Interviewer: The target is ribbon-helix-helix protein CopG domain-containing protein: MSAGTPRHTIRVSDELWNEAHRKAVREGTSVSELIRIRLREYVAAPVEHRHTIADSLVYLVPHAFNDLHGPAAGTVELPLHLDWGPETSYTVVDDGSCSVLYQLTLQNSGSIEEICRIVHPARLTALWPTMILPARCRQLWENTFPQLPATREAKEHRSWTTLSA

The starting nanobody, numbered sequentially, is: QVQLQESGGGLVQAGGSLRLSCVASGRLSSNTFTVWFRQAPGKERKFVAAINDGGTFYAESVKGRFTISRDNAKNTVHLQMNSLKPEDTAVYYCHSYDFLRKKGYWGKGTQVTVSS

Designer: All structures and binding effects here are computed, not measured.

Interviewer: What does Y97->Q + F99->S do in the nanobody's CDR3?

Designer: It is predicted to be strongly deleterious. Y97 lies against target W84 and L104 and hydrogen-bonds to N108, while F99 covers target L104, Q107 and N108. With smaller, polar replacements, no reliable binding arrangement emerges, perhaps because too much nonpolar surface is gone.

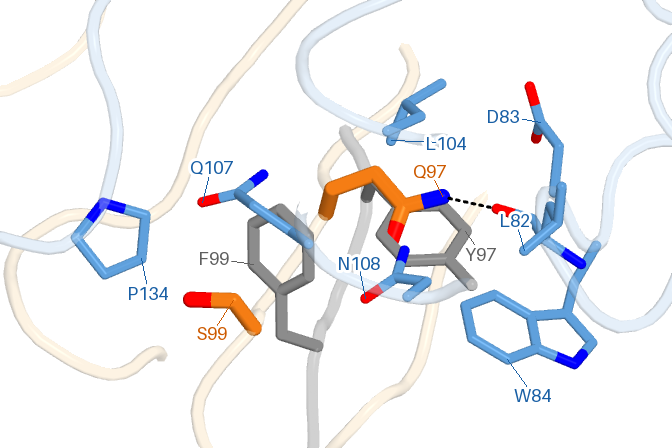
Y97->Q + F99->S near target W84, L104, Q107 and N108, with old side chains gray, new ones orange and target residues blue. Only one of the repeated predictions is pictured each time, with dashes for its possible hydrogen bonds; the text counts only contacts that most of the models share.

Interviewer: How about F33->K + T56->F + Y97->W?

Designer: This is predicted to be highly deleterious too. F33 in CDR1 rests on target V100, Q103 and L104, and T56 in CDR2 grazes target I132. The variant cannot be placed confidently. A charge on that largely nonpolar patch could be costly, but the three mutations are not separated.

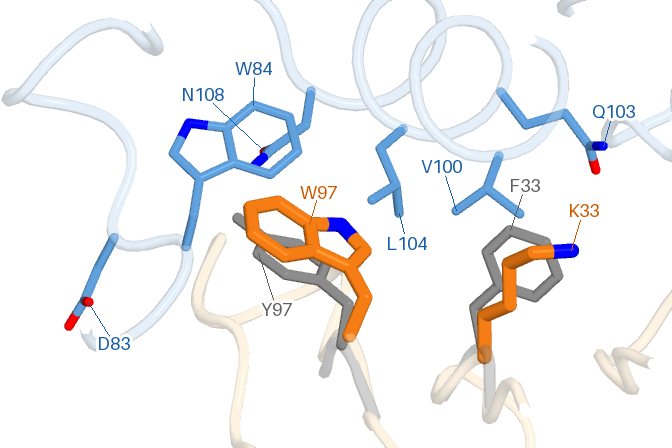
Y97->W and F33->K overlaid on the earlier pose, near target W84, V100 and L104.

Interviewer: And V35->G + N52->Y + K102->N?

Designer: The prediction is strongly deleterious, again without a dependable pose. The mutations disturb three contacts at once: CDR1's V35 against target V100, CDR2's N52 hydrogen-bonded to the target I132 backbone, and CDR3's K102 hydrogen-bonded to target N108.

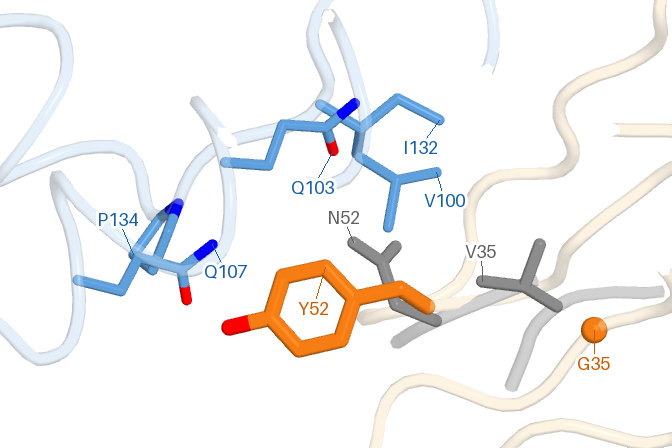
N52->Y and V35->G overlaid on the earlier pose, near target V100 and I132.

Interviewer: What happens with Y97->G alone?

Designer: That is predicted to be severely deleterious. Glycine offers nothing to replace the ring's contacts with target W84 and L104 or the hydrogen bond to N108, and the pose becomes uncertain. This design appears to depend on the tyrosine.

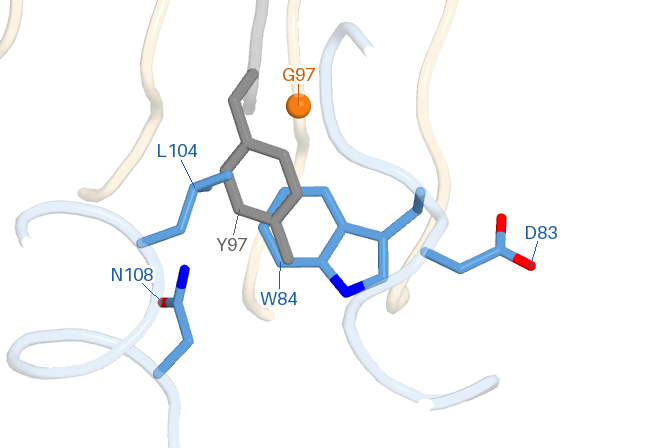
Y97->G near target W84, L104 and N108.

Interviewer: What about G104->L in CDR3?

Designer: It is predicted to be deleterious. The glycine makes a backbone-to-backbone hydrogen bond with target D83. Leucine instead leans on target W84, and the binder's F33 loses target L104. Having no side chain probably lets the backbones approach closely.

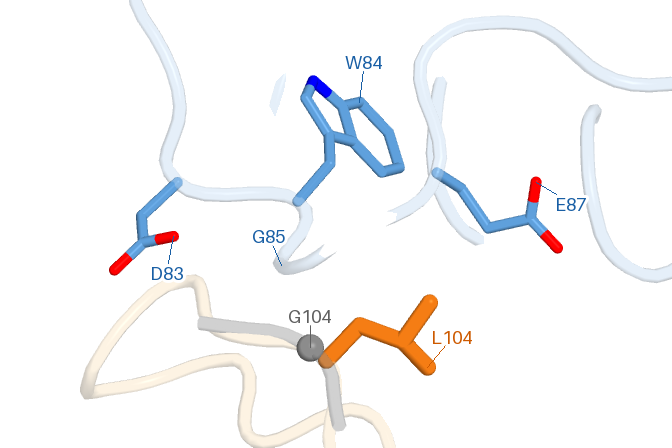
G104->L near target D83, W84 and G85.

Interviewer: How does F99->I fare?

Designer: It is predicted to be neutral, so the starting design remains the running best. Isoleucine only brushes target L104, Q107 and N108, the pose moves, and the binder's Y97 loses its hydrogen bond to target N108. The contacts don't explain why this is tolerated.

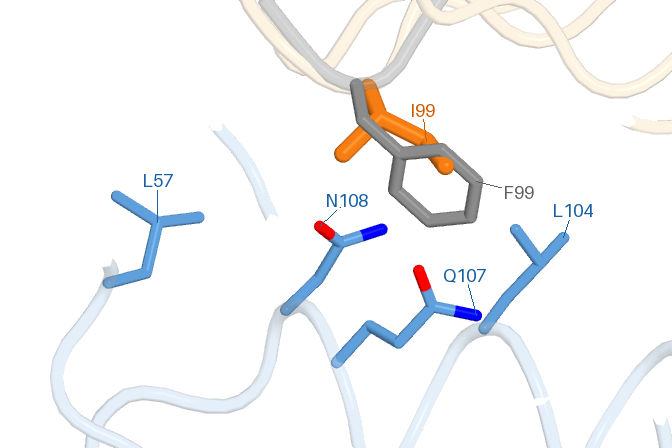
F99->I near target L104, Q107 and N108.

Interviewer: And F33->M?

Designer: This is predicted to be beneficial and becomes the running best. Methionine keeps the contacts with target V100, Q103 and L104, while the binder's Y97 gains a hydrogen bond to the target L82 backbone. A flexible nonpolar chain may fit this helix more comfortably than a rigid ring.

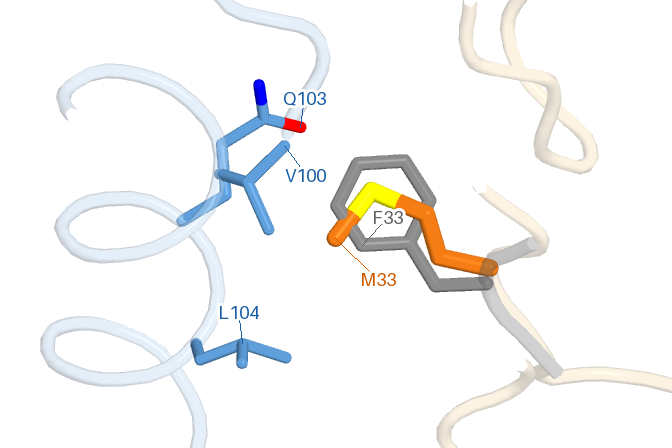
F33->M near target V100, Q103 and L104.

Interviewer: What comes of S29->T + F57->K?

Designer: The pair is predicted to be beneficial, and both carry forward. Position 29 in CDR1 makes no lasting contact either way. In CDR2, F57 lies against target V100, Q103 and I132, whereas lysine reaches target S99 and I132 and hydrogen-bonds to T130. Its long chain and polar tip plausibly suit this mixed surface, though neither mutation is tested alone.

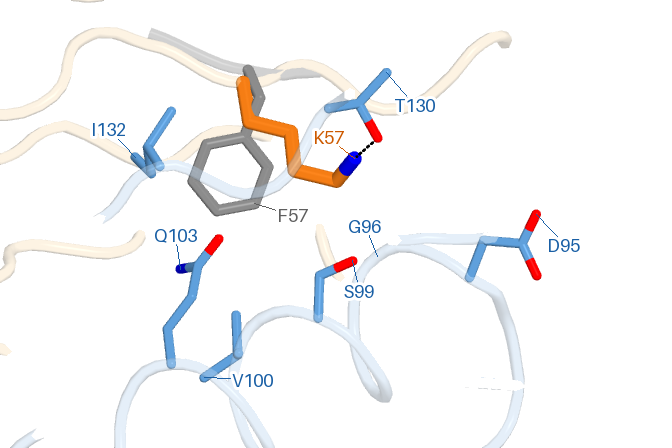
F57->K near target S99, V100, T130 and I132.

Interviewer: What about N52->T + L100->P + Y105->W?

Designer: The predicted effect is neutral, leaving the running best unchanged. T52 gives up the hydrogen bond to target I132. In CDR3, P100 loses target L57 and W105 loses the tyrosine's faint contact with target W84. Gains elsewhere may compensate, including a hydrogen bond from framework W106 to the target W84 backbone.

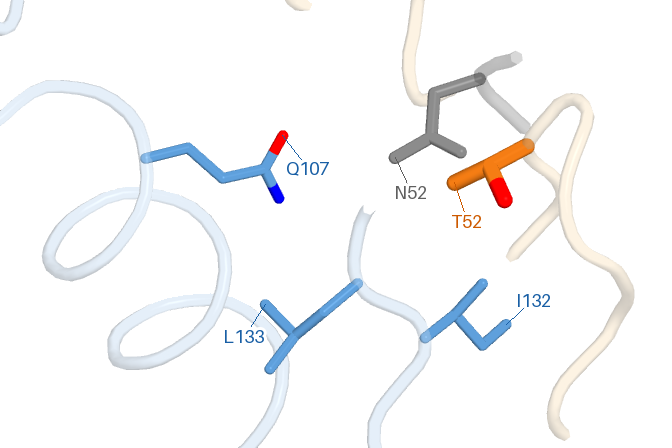
N52->T near target Q107, I132 and L133.

Interviewer: How does Y97->A do?

Designer: It is predicted to be strongly deleterious. The tyrosine spans target L82, W84, L104 and N108, but alanine keeps only W84. The binder shifts, its V35 leaving target V100 and its F37 and H95 coming off the target W84 side chain. Nothing seems to replace the missing ring.

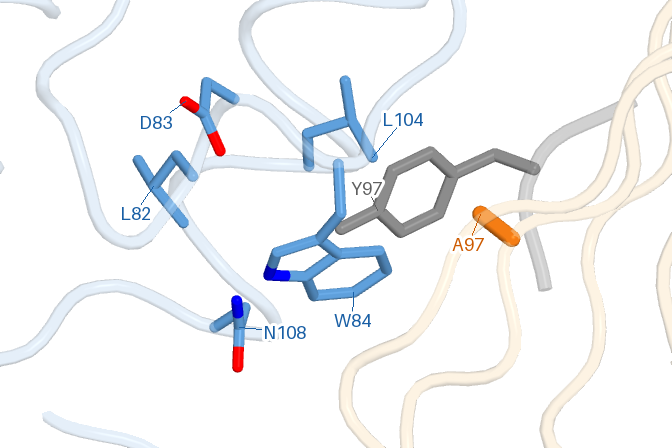
Y97->A near target L82, W84, L104 and N108.

Interviewer: And Y105->W by itself?

Designer: The prediction is deleterious. Tyrosine skims target W84, but tryptophan finds no steady partner, and the binder's Y97 also loses target W84. The added bulk may unsettle the loop.

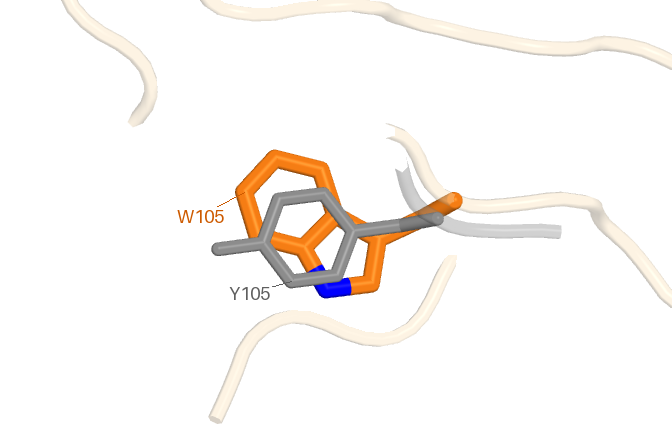
Y105->W, with no target residue close enough to be drawn.

Interviewer: What if they are combined, as Y97->A + Y105->W?

Designer: Together they are predicted to be deleterious, though less so than Y97->A alone. In a shifted pose, A97 touches target L104 and W105 now rests on target W84, suggesting that the smaller residue makes room for the larger. However, the binder's M33 loses target Q103 and L104.

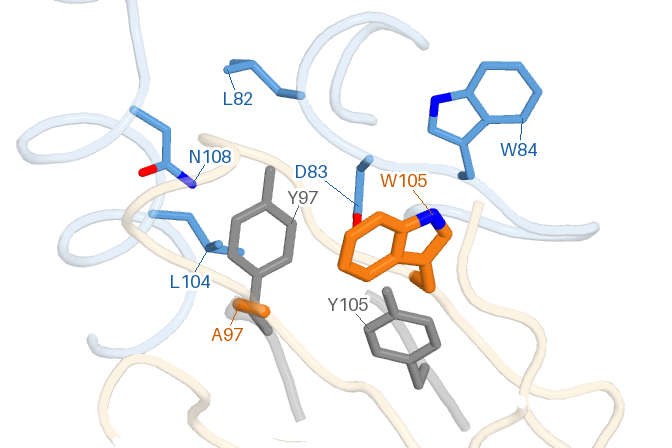
Y97->A + Y105->W near target W84, L104 and N108.

Interviewer: What does N52->K + K57->H + F99->T do?

Designer: It is predicted to be deleterious. K52 trades the hydrogen bond with target I132 for one with Q107. H57 touches target T130 without hydrogen-bonding to it, and T99 only grazes target Q107 and N108. The pose shifts, breaking the salt bridge between framework R45 and target E87. No single mutation can be blamed.

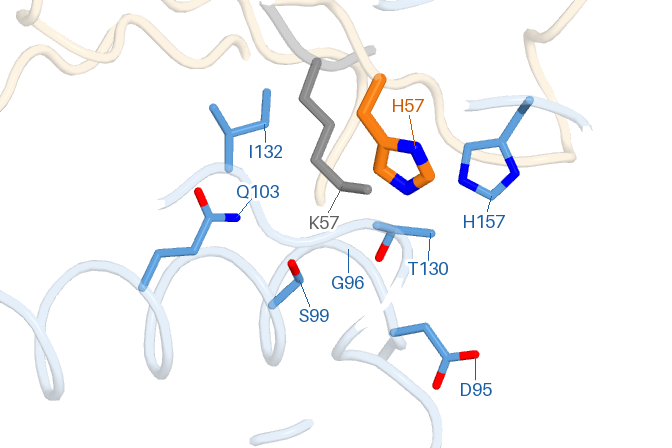
K57->H near target S99, T130 and I132.

Interviewer: And G55->S + L100->F + K103->R?

Designer: This set is predicted to be deleterious. In CDR2, S55 sits closer against target I132. In CDR3, position 100 moves from target L57 to I53, and R103 preserves the salt bridge to target D83. The cost may lie in the shifted pose, where the binder's N52 loses its hydrogen bond and Y97 loses target W84.

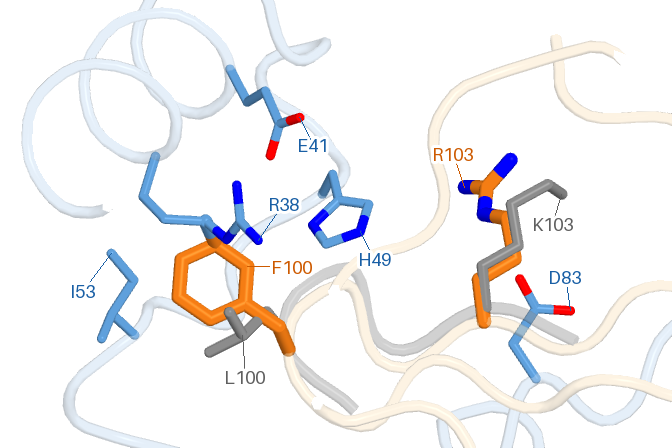
L100->F and K103->R, with the old binder overlaid on the new pose, near target I53 and D83.

Interviewer: How about F99->L?

Designer: A strongly deleterious effect is predicted. Phenylalanine here reaches target L57, L104 and Q107, while leucine keeps only Q107, and the binder's F37 and H95 lose target W84. Isoleucine was tolerated in the starting design, so shape and context probably matter more than aromaticity alone.

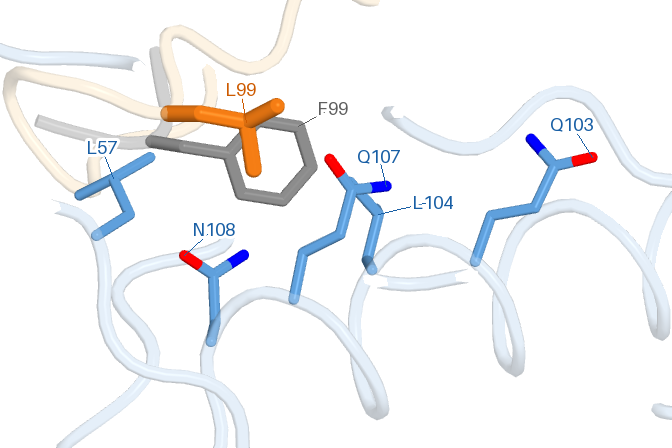
F99->L near target L57, L104 and Q107.

Interviewer: What about I51->E + G55->W + K103->Y?

Designer: That is predicted to be highly deleterious. In CDR2, E51 loses a faint contact with target I132, and W55 turns from target I132 to R158. Uncharged Y103 cannot keep the salt bridge to target D83 and only brushes W84. The lost charge pair may contribute, but the whole pose also moves.

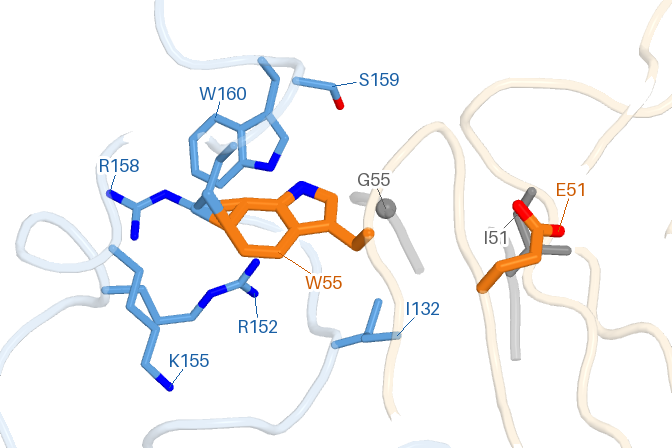
G55->W and I51->E near target I132 and R158.

Interviewer: And N52->T + Y97->A + Y105->W?

Designer: This combination is predicted to be beneficial and becomes the running best. T52 lets go of target I132, A97 touches target L104, and W105 lies against target W84. In the shifted pose, framework F37 leaves target W84 for Y90, S97 and V100.

Only N52->T separates this from the deleterious Y97->A + Y105->W pair, so it makes the difference in this background. Threonine has no steady target contact, so perhaps releasing the old hydrogen bond lets the binder settle differently.

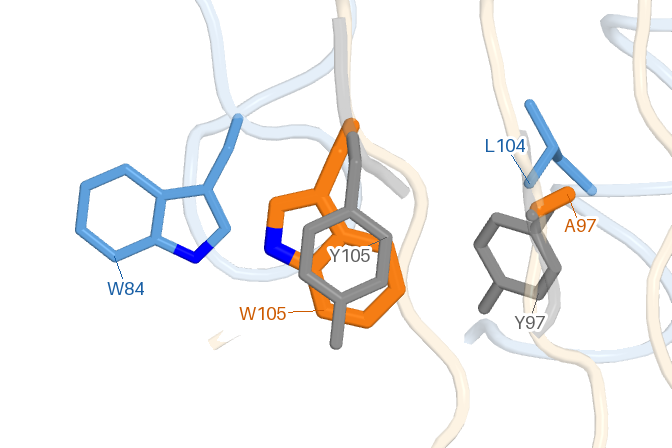
Y97->A and Y105->W, with the old binder overlaid on the new pose, near target W84 and L104.

Interviewer: What does V35->I + H95->L + F99->L do?

Designer: It is predicted to be strongly deleterious. I35 still meets target V100, but L99 loses target L104. In CDR3, H95 hydrogen-bonds to target D83 and Y90, which leucine's side chain cannot do, and L95 rests on target W84 instead. As the pose shifts, the binder's R45 loses its salt bridge to target E87. Several of these losses could contribute.

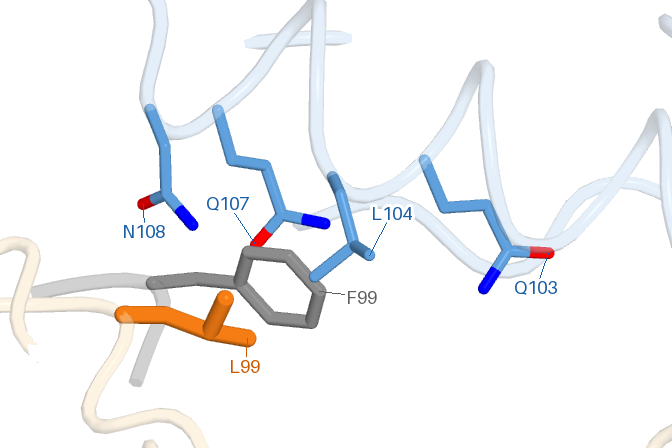
F99->L near target L104, Q107 and N108.

Interviewer: Which design is best overall?

Designer: The one carrying S29->T + F33->M + N52->T + F57->K + Y97->A + Y105->W. It is predicted to bind far better than the start, with a confidently modelled interface: QVQLQESGGGLVQAGGSLRLSCVASGRLTSNTMTVWFRQAPGKERKFVAAITDGGTKYAESVKGRFTISRDNAKNTVHLQMNSLKPEDTAVYYCHSADFLRKKGWWGKGTQVTVSS

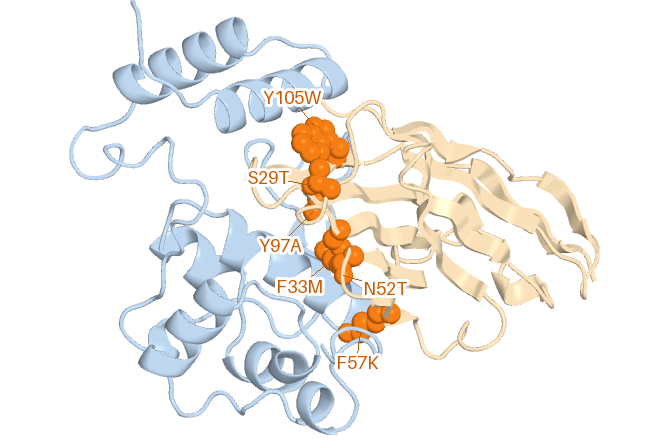
The whole final complex, with the target pale blue, the binder pale orange and side chains that differ from the start as orange spheres.

Interviewer: So what does this target want from a binder?

Designer: The predictions favor nonpolar cover over the target helix bearing V100 and L104. Binder M33, V35, F37 and F47 gather around target V100, while F99 covers target L104, Q107 and N108. Lysine suits binder position 102, beside target Q107 and N108, and plausibly 57.

Along the target loop from L82 to E87, they favor hydrogen bonds and charge pairing. Binder G104 and W106 pair with its backbone, H95 hydrogen-bonds to target D83 and Y90, and R45 forms a salt bridge with target E87.

Target W84 appears to want an aromatic neighbor, either binder Y97 or W105 accompanied by A97 and T52. The predictions argue against shrinking binder position 97 or enlarging 105 in isolation, and against leucine at 99 or 104.